# Side-chain swaps in a minibinder against adenylyl-sulfate kinase

The binder covered a largely hydrophobic patch of adenylyl-sulfate kinase, formed by a helix and the neighboring strand and loops, with charged residues along its edge. All structures were computer models of the two proteins together, and all binding outcomes were predicted from them rather than measured.

Target sequence: MKQKKVFVVWLTGVSGAGKSTLANLLKQQLDARGLRTYLLDGDTLRNGLNQDLGFSDADRRENIRRTAEVARLMMDAGFIVIAALISPFRDARSRARARFAPGTFIEVFVDVALEVAEARDPKGLYVLARQGAIPQFTGIGSAYENPLSPEVHVRTAETSPSECIATIMQKLPLDTDVGAP

Starting binder, 65 residues: QMTLEELARQVERLRREFHEALERYGGEMPPEVEKALFELALAIAEYERKKREEERESGGESDDQ

Co-folded model of the target and the binder:
């Protein structure tokens, strides 16, 4: 029986980019293959791990740090982890990556033009941010720093969810015969 | 405030509690196991924050007001 490798798929991108849609579809694909998965999305994090955090740059950095630690703990327990959060800062994503063995941190840049994400505005957060109700909202009052060398780059305005998942799946280390780093 | 050694012991207690909860529920992640996971993660974060503070103080790094 082949040994199953564990890793984290880290989906980063602005609000409204499609991270939750892709994360759920990816989980479905991996579950269908008999793999153990744990999903960390923004709602789960806000209602539990990060319920004390807001939208400041400091809180966003702490969110990334906590999420990376949870991912490591779950990987140590034998789970593939899917993390879906904005994670806007390159240095914070780099520090998160550094906690994982080479080849086990799969950064997915879920890319959409900010104008398209704002037009979607599925949770009404962009409207609230424009009204000043969410200071430092990413893309309005705070920057999003595009990944420079993500393992996967998908453009959700141009590519269907199923095509995006196919691209992501091609980059996952699913058939490793040994539990190497 | 807890010392670095006390934080390390707390982390190890919470790690055991998380793994015991995970085993009790057969590898499922009900709220009880998820709570244990999050408590462990927060304890590790506090340990790492204190360790970095002590390293900055011995290394002469800038303050973090």
């Amino acid at each position: 029986m082949k040994q199953k490798k564990v890793f984290v798929v880290w989906l980063t991108g602005v609000s409204g980019a499609g991270k939750s849609t892709l994360a759920n579809l990816l989980k479905q694909q991996l579950d269908a293959r008999g793999l153990r998965t744990y999903l960390l999305d923004g709602d789960t994090l806000r209602n539990g791990l990060n319920q004390d955090l807001g939208f400041s740059d400091a809180d966003r950095r702490e969110n990334i740090r906590r999420t990376a630690e949870v991912a490591r703990l779950m990987m140590d327990a034998g789970f593939i982890v899917i993390a879906a959060l904005i994670s806007p800062f390159r240095d914070a994503r780099s520090r998160a990556r550094a906690r994982f063995a080479p080849g086990t941190f799969i950064e997915v840049f879920v890319d959409v033009a900010l104008e398209v994400a704002e037009a979607r505005d599925p949770k009404g957060l962009y409207v609230l941010a424009r009204q000043g109700a969410i200071p430092q909202f990413t893309g309005i009052g705070s920057a999003y720093e595009n990944p420079l060398s993500p393992e996967v780059h998908v453009r959700t305005a141009e590519t269907s969810p199923s095509e995006c998942i196919a691209t992501i799946m091609q980059k996952l280390p699913l058939d490793t015969d040994v539990g190497a780093p | 405030q807890m010392t670095l050694e006390e934080l390390a012991r707390q982390v190890e207690r919470l790690r055991r509690e998380f793994h015991e909860a995970l085993e009790r529920y057969g590898g499922e992640m009900p709220p009880e196991v998820e709570k244990a996971l999050f408590e462990l993660a927060l304890a590790i974060a506090e340990y790492e924050r204190k360790k970095r503070e002590e390293e900055r103080e011995s290394g002469g790094e800038s303050d973090d007001q």

The patch centered on target Val70, Leu73 and Met74, bordered by Tyr38, Leu49 and Phe79, with Arg65, Arg66, Glu69 and Arg99 to one side. The binder met it with two helices and their connecting loop. Each mutant was made from, and compared with, the best design so far.

## 1. Phe18Leu, Ala45Ser and Arg52Ala

In the binder, Phe18 rested on target Met74, Ala45 grazed target Glu62 and Arg65, and Arg52 lay near the like-charged Arg65. Given these swaps, the binder was predicted to bind far worse. No reliable complex emerged. Losing the aromatic ring may have outweighed any relief of charge repulsion, but the swaps were not tested separately.

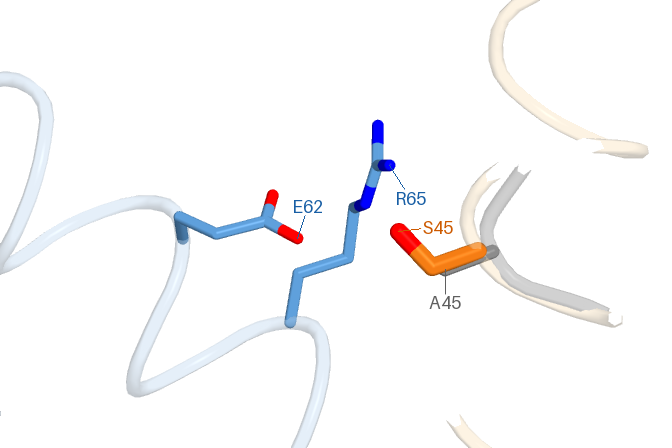
Ala45Ser, overlaid on the earlier pose beside target Glu62 and Arg65, with the old side chain gray, the new one orange and target residues blue. Throughout, dashed lines are the polar contacts of just the one model drawn; the description keeps to bonds found in a majority of the models.

## 2. Phe18Met, Met29Gln and Phe38His

Binder Phe18 and the loop residue Met29 both touched target Met74, with Met29 also reaching Tyr38; binder Phe38 covered target Gly48, Leu49 and Val70. The predicted effect on binding was a large reduction. The binder's placement became uncertain, perhaps because two hydrophobic contact residues had turned polar at once.

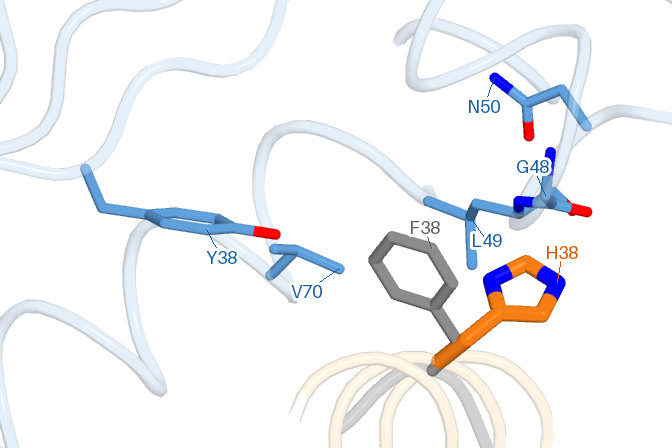
Phe38His, overlaid on the earlier pose near target Tyr38, Leu49 and Val70.

## 3. Leu37Phe

Leu37, in the binder's second helix, sat among target Tyr38, Val70, Leu73 and Met74. Much weaker binding was computed for this swap. The model gave no dependable arrangement, suggesting that a rigid ring was too bulky for this enclosed position.

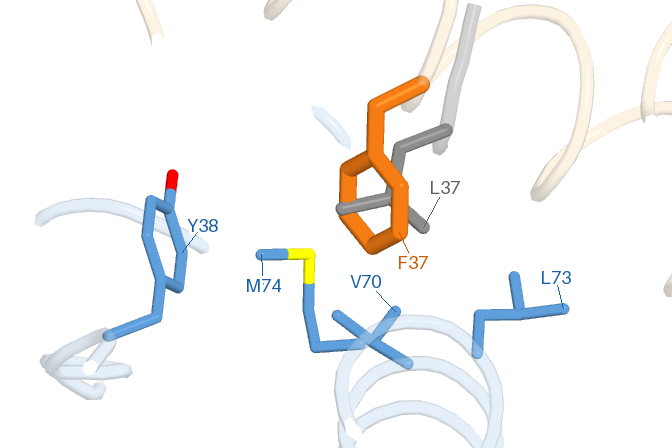
Leu37Phe among target Tyr38, Val70, Leu73 and Met74.

## 4. Glu34Asp, Phe38Pro and Leu42Met

Binder Glu34 hydrogen-bonded to target Tyr38, while binder Phe38 and Leu42 shared target Leu49, with Leu42 also meeting Arg66. The mutant's predicted association was strongly disfavored relative to the starting design. Its contacts could not be assigned. Proline was a plausible cause, since it removed the ring and tends to disrupt helices, although the other swaps may have contributed.

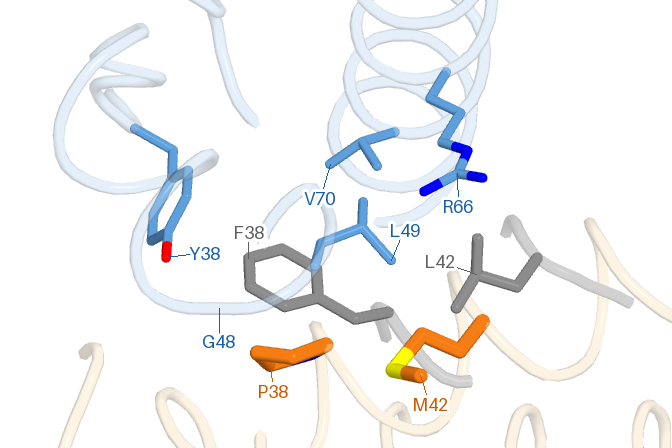
Phe38Pro and Leu42Met near target Leu49, Arg66 and Val70.

## 5. Ala45Tyr

The small Ala45, in the binder's second helix, only brushed target Glu62 and Arg65. The binder bearing tyrosine was predicted to engage the target less tightly. Tyr45 did lie against Arg65, so the contacts alone did not explain the decline; its long, rigid side chain may have fitted poorly.

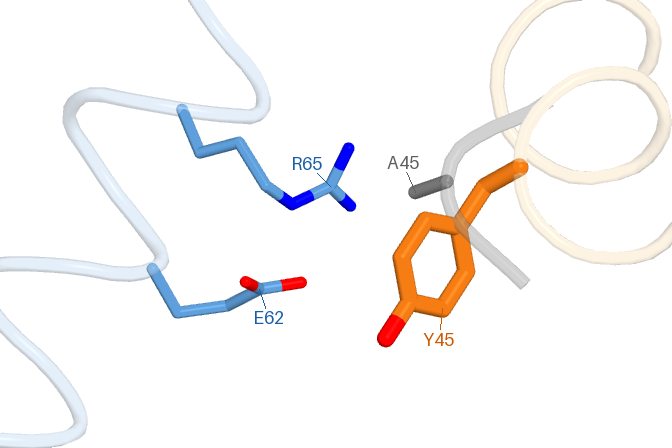
Ala45Tyr beside target Glu62 and Arg65.

## 6. Arg49Tyr

Binder Arg49, further along the same helix, had no persistent contact with the target. With tyrosine there, the binder was expected to bind far worse. No convincing complex formed in the model, and no lost contact accounted for this.

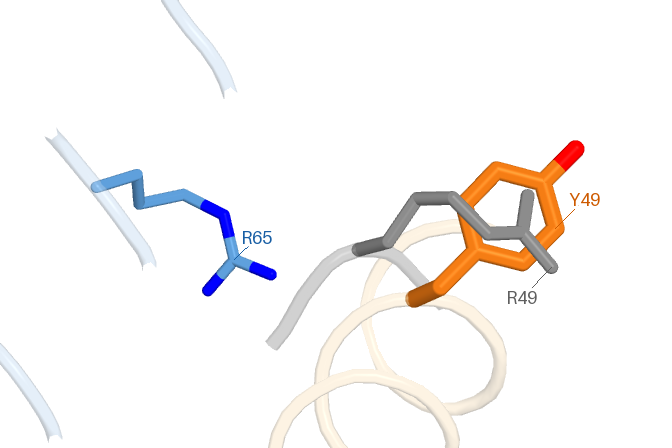
Arg49Tyr near target Arg65.

## 7. Glu12Ala, Glu34Val and Ile44Val

Binder Glu12 lay outside the interface, Glu34 hydrogen-bonded to target Tyr38, and Ile44 leaned on target Glu69 and Leu73. The modeled effect on binding was a reduction. Ala12 remained out of contact, Val34 only skimmed Tyr38, and Val44 kept Glu69 but lost Leu73. Binder Phe18 also lost target Met74. Thinner packing over the target helix was a possible cause.

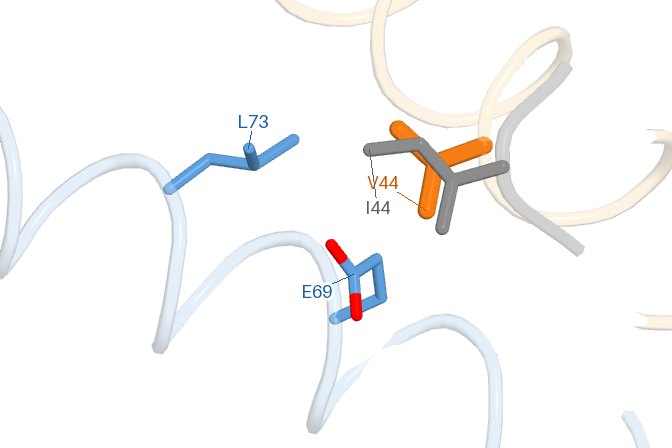
Ile44Val beside target Glu69 and Leu73.

## 8. His19Tyr, Leu37Val and Leu40Tyr

His19, in the binder's first helix, grazed target Ala77. Binder Leu37 occupied the center of the patch, and binder Leu40 touched target Leu73. Tighter binding was computed, and this mutant became the best design so far.

Tyr19 packed against Ala77 and hydrogen-bonded to the backbone of target Asp76. Val37 kept only target Leu73 and Met74, Tyr40 retained Leu73, and binder Glu34 gained packing against target Tyr38. Longer reach at position 19 and less bulk at 37 may have improved the fit, but no swap could be credited individually.

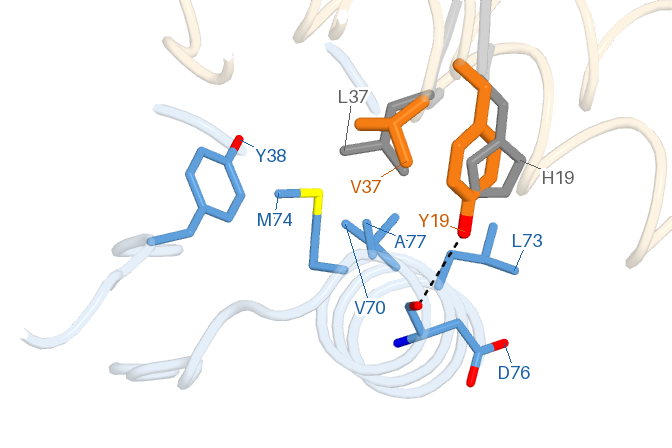
Leu37Val and His19Tyr near target Leu73, Met74, Asp76 and Ala77.

## 9. Phe38Trp

Binder Phe38 now contacted target Leu40 as well as Gly48, Leu49 and Val70. With tryptophan, predicted association was strongly disfavored relative to the best design so far. Trp38 gained a hydrogen bond to target Tyr38 but lost target Leu40, and binder Tyr19 lost its bond to Asp76. The larger ring probably shifted the binder at a cost that the new bond did not repay.

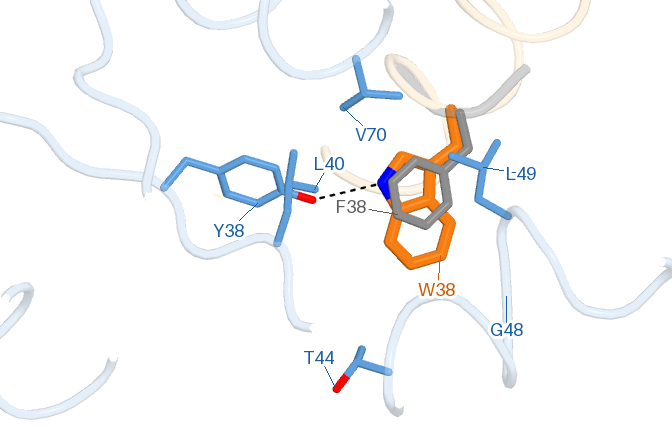
Phe38Trp among target Tyr38, Leu40, Leu49 and Val70.

## 10. Phe38Glu

This swap replaced the same ring, seated against target Leu40, Gly48, Leu49 and Val70. The binder bearing glutamate was predicted to engage the target much less tightly. It had no well-defined position, consistent with the cost of burying a charge against nonpolar side chains.

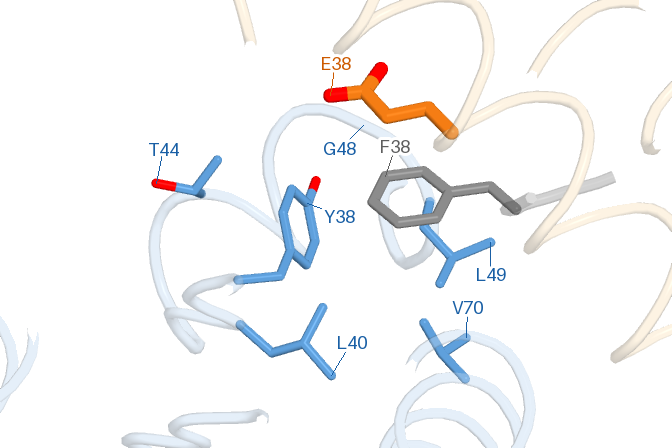
Phe38Glu near target Leu40, Leu49 and Val70.

## 11. Leu22Asp, Glu34Lys and Val37Ile

Binder Leu22 touched target Phe79, Glu34 bonded to and lay against target Tyr38, and Val37 met target Leu73 and Met74. Given these swaps, the binder was expected to bind far worse. The interface could not be modeled reliably. Aspartate was chemically a poor partner for Phe79, though the charge reversal at 34 or the added bulk at 37 could also have mattered.

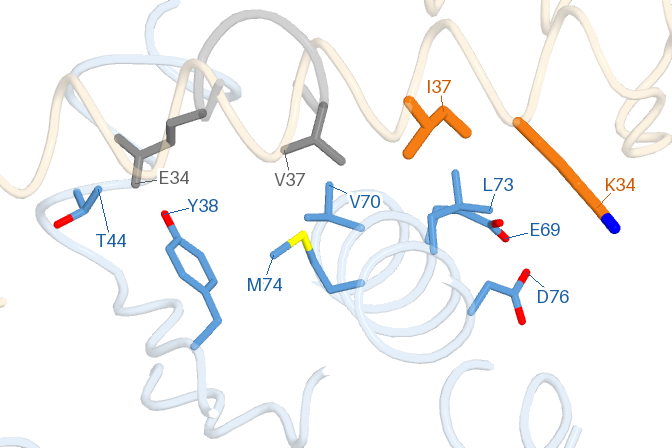
Val37Ile and Glu34Lys near target Tyr38, Leu73 and Met74.

## 12. Gln10Arg, Glu34Val and Lys51Tyr

Binder Gln10 and Lys51 made no lasting target contacts, whereas Glu34 engaged target Tyr38. The predicted effect on binding was roughly neutral, and the swaps were not kept. Arg10 and Tyr51 stayed clear of the target. Val34 packed against Tyr38 without a hydrogen bond, and binder Phe18 lost target Met74. The bond therefore seemed dispensable here, so its loss alone may not explain the decline in mutant 7.

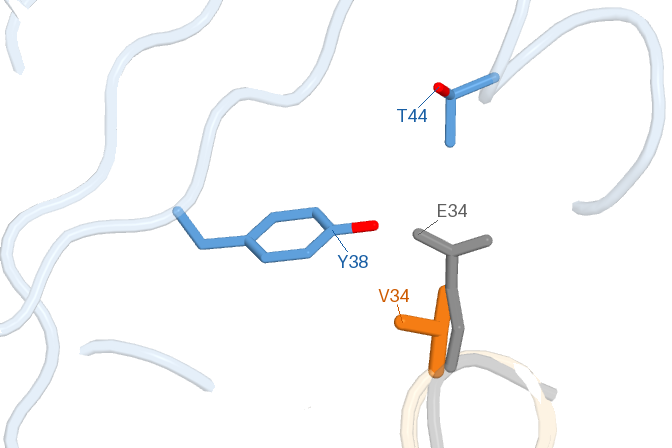
Glu34Val beside target Tyr38 and Thr44.

## 13. Tyr19Glu, Leu42Val and Ala45Phe

Binder Tyr19 engaged target Asp76 and Ala77, Leu42 met target Leu49 and Arg66, and Ala45 grazed target Arg65. Much weaker binding was computed. Phe45 spread over Arg65, Arg66 and Glu69, but Glu19 lost contact with the target and Val42 scarcely reached Leu49. Those losses may have outweighed any gain at position 45.

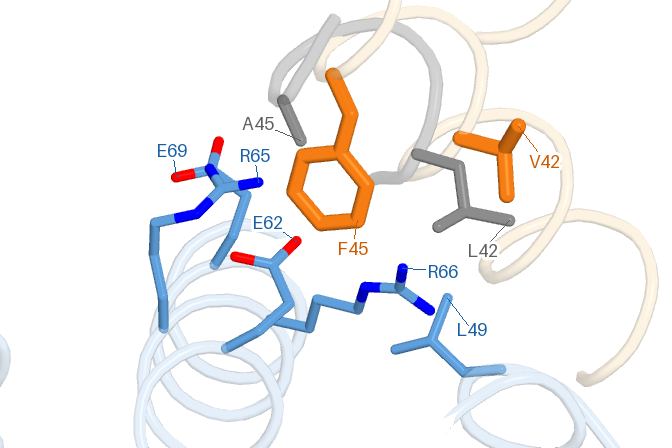
Ala45Phe and Leu42Val near target Leu49, Arg65, Arg66 and Glu69.

## 14. Leu22Glu, Val37Ala and Glu48Gln

Binder Leu22 covered target Phe79, and Val37 touched target Leu73 and Met74. Binder Glu48 formed a salt bridge with target Arg99 while lying near the like-charged Glu69. Predicted association was strongly disfavored relative to the best design so far. No trustworthy binding mode was found, plausibly because hydrophobic packing and the charge pair were weakened together.

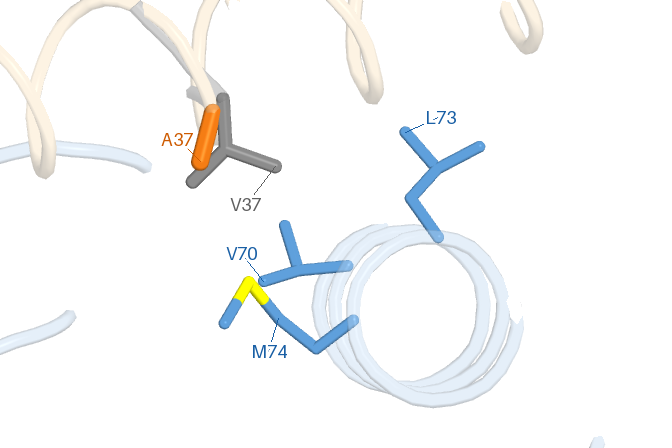
Val37Ala, overlaid on the earlier pose beside target Val70, Leu73 and Met74.

## 15. Ala45Leu

Binder Ala45 still made only glancing contact with target Arg65. The binder bearing leucine was predicted to engage the target more tightly, and became the best design so far. Leu45 packed against target Arg65, Arg66 and Glu69, and binder Ala41 gained contact with Glu69. These charged residues have nonpolar stems, which leucine apparently covered better than either the short alanine or the rigid tyrosine.

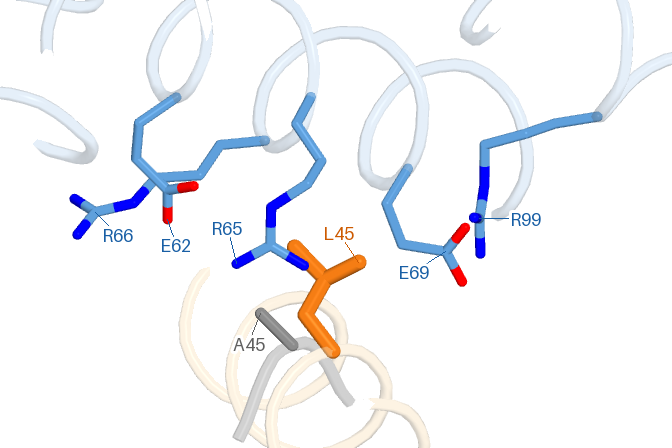
Ala45Leu near target Arg65, Arg66 and Glu69.

## 16. Ala41Lys

Ala41, in the binder's second helix, sat against target Glu69 and Val70. Given lysine, the binder was expected to bind far worse. The model did not settle on a credible complex. Although lysine could in principle pair with Glu69, the position probably left no room for a long, charged side chain.

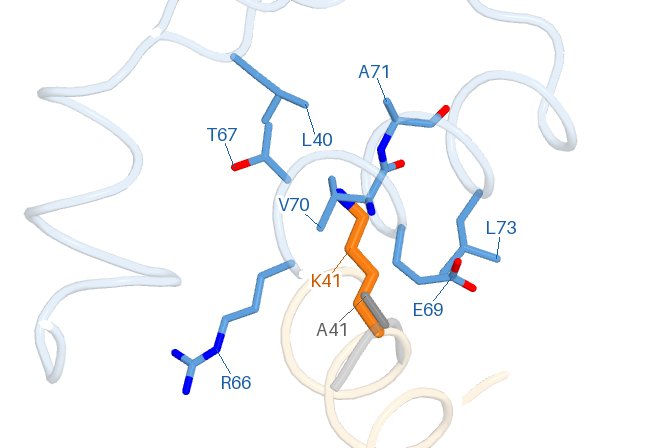
Ala41Lys, overlaid on the earlier pose near target Arg66, Glu69 and Val70.

## What the predictions favored

The best design overall was mutant 15, carrying His19Tyr, Leu37Val, Leu40Tyr and Ala45Leu. It was predicted to bind far better than the starting design, with a confidently modeled interface.

Final binder: QMTLEELARQVERLRREFYEALERYGGEMPPEVEKAVFEYALAILEYERKKREEERESGGESDDQ

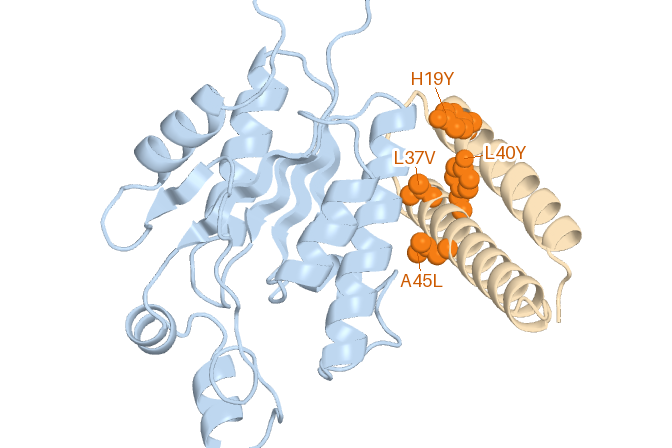
The final complex, with the target pale blue, the binder pale orange and side chains that differ from the start as orange spheres.

The predictions favored a closely fitted hydrophobic face. On the binder's second helix, this meant a compact aliphatic residue at 37 against target Leu73 and Met74, phenylalanine at 38 against target Leu40, Leu49 and Val70, and a small residue at 41. Binder Tyr40, Leu42 and Ile44 extended the packing, and leucine at 45 covered the stems of target Arg65, Arg66 and Glu69.

Binder Phe18, Tyr19, Leu22 and Met29 together covered target Met74, Ala77 and Phe79, although none was tested alone. Tyr19's hydrogen bond was absent from the final model. Polar contacts lay at the rim, where binder Glu48 paired with target Arg99, the Gly27 backbone bonded to target Arg36, and Glu34 made an apparently replaceable bond to target Tyr38.

Single swaps argued against phenylalanine at binder position 37, tryptophan or glutamate at 38, lysine at 41, and tyrosine at 45 or 49. Combined swaps suggested, less firmly, avoiding acidic residues at 19 and 22 and shorter side chains at 42 and 44.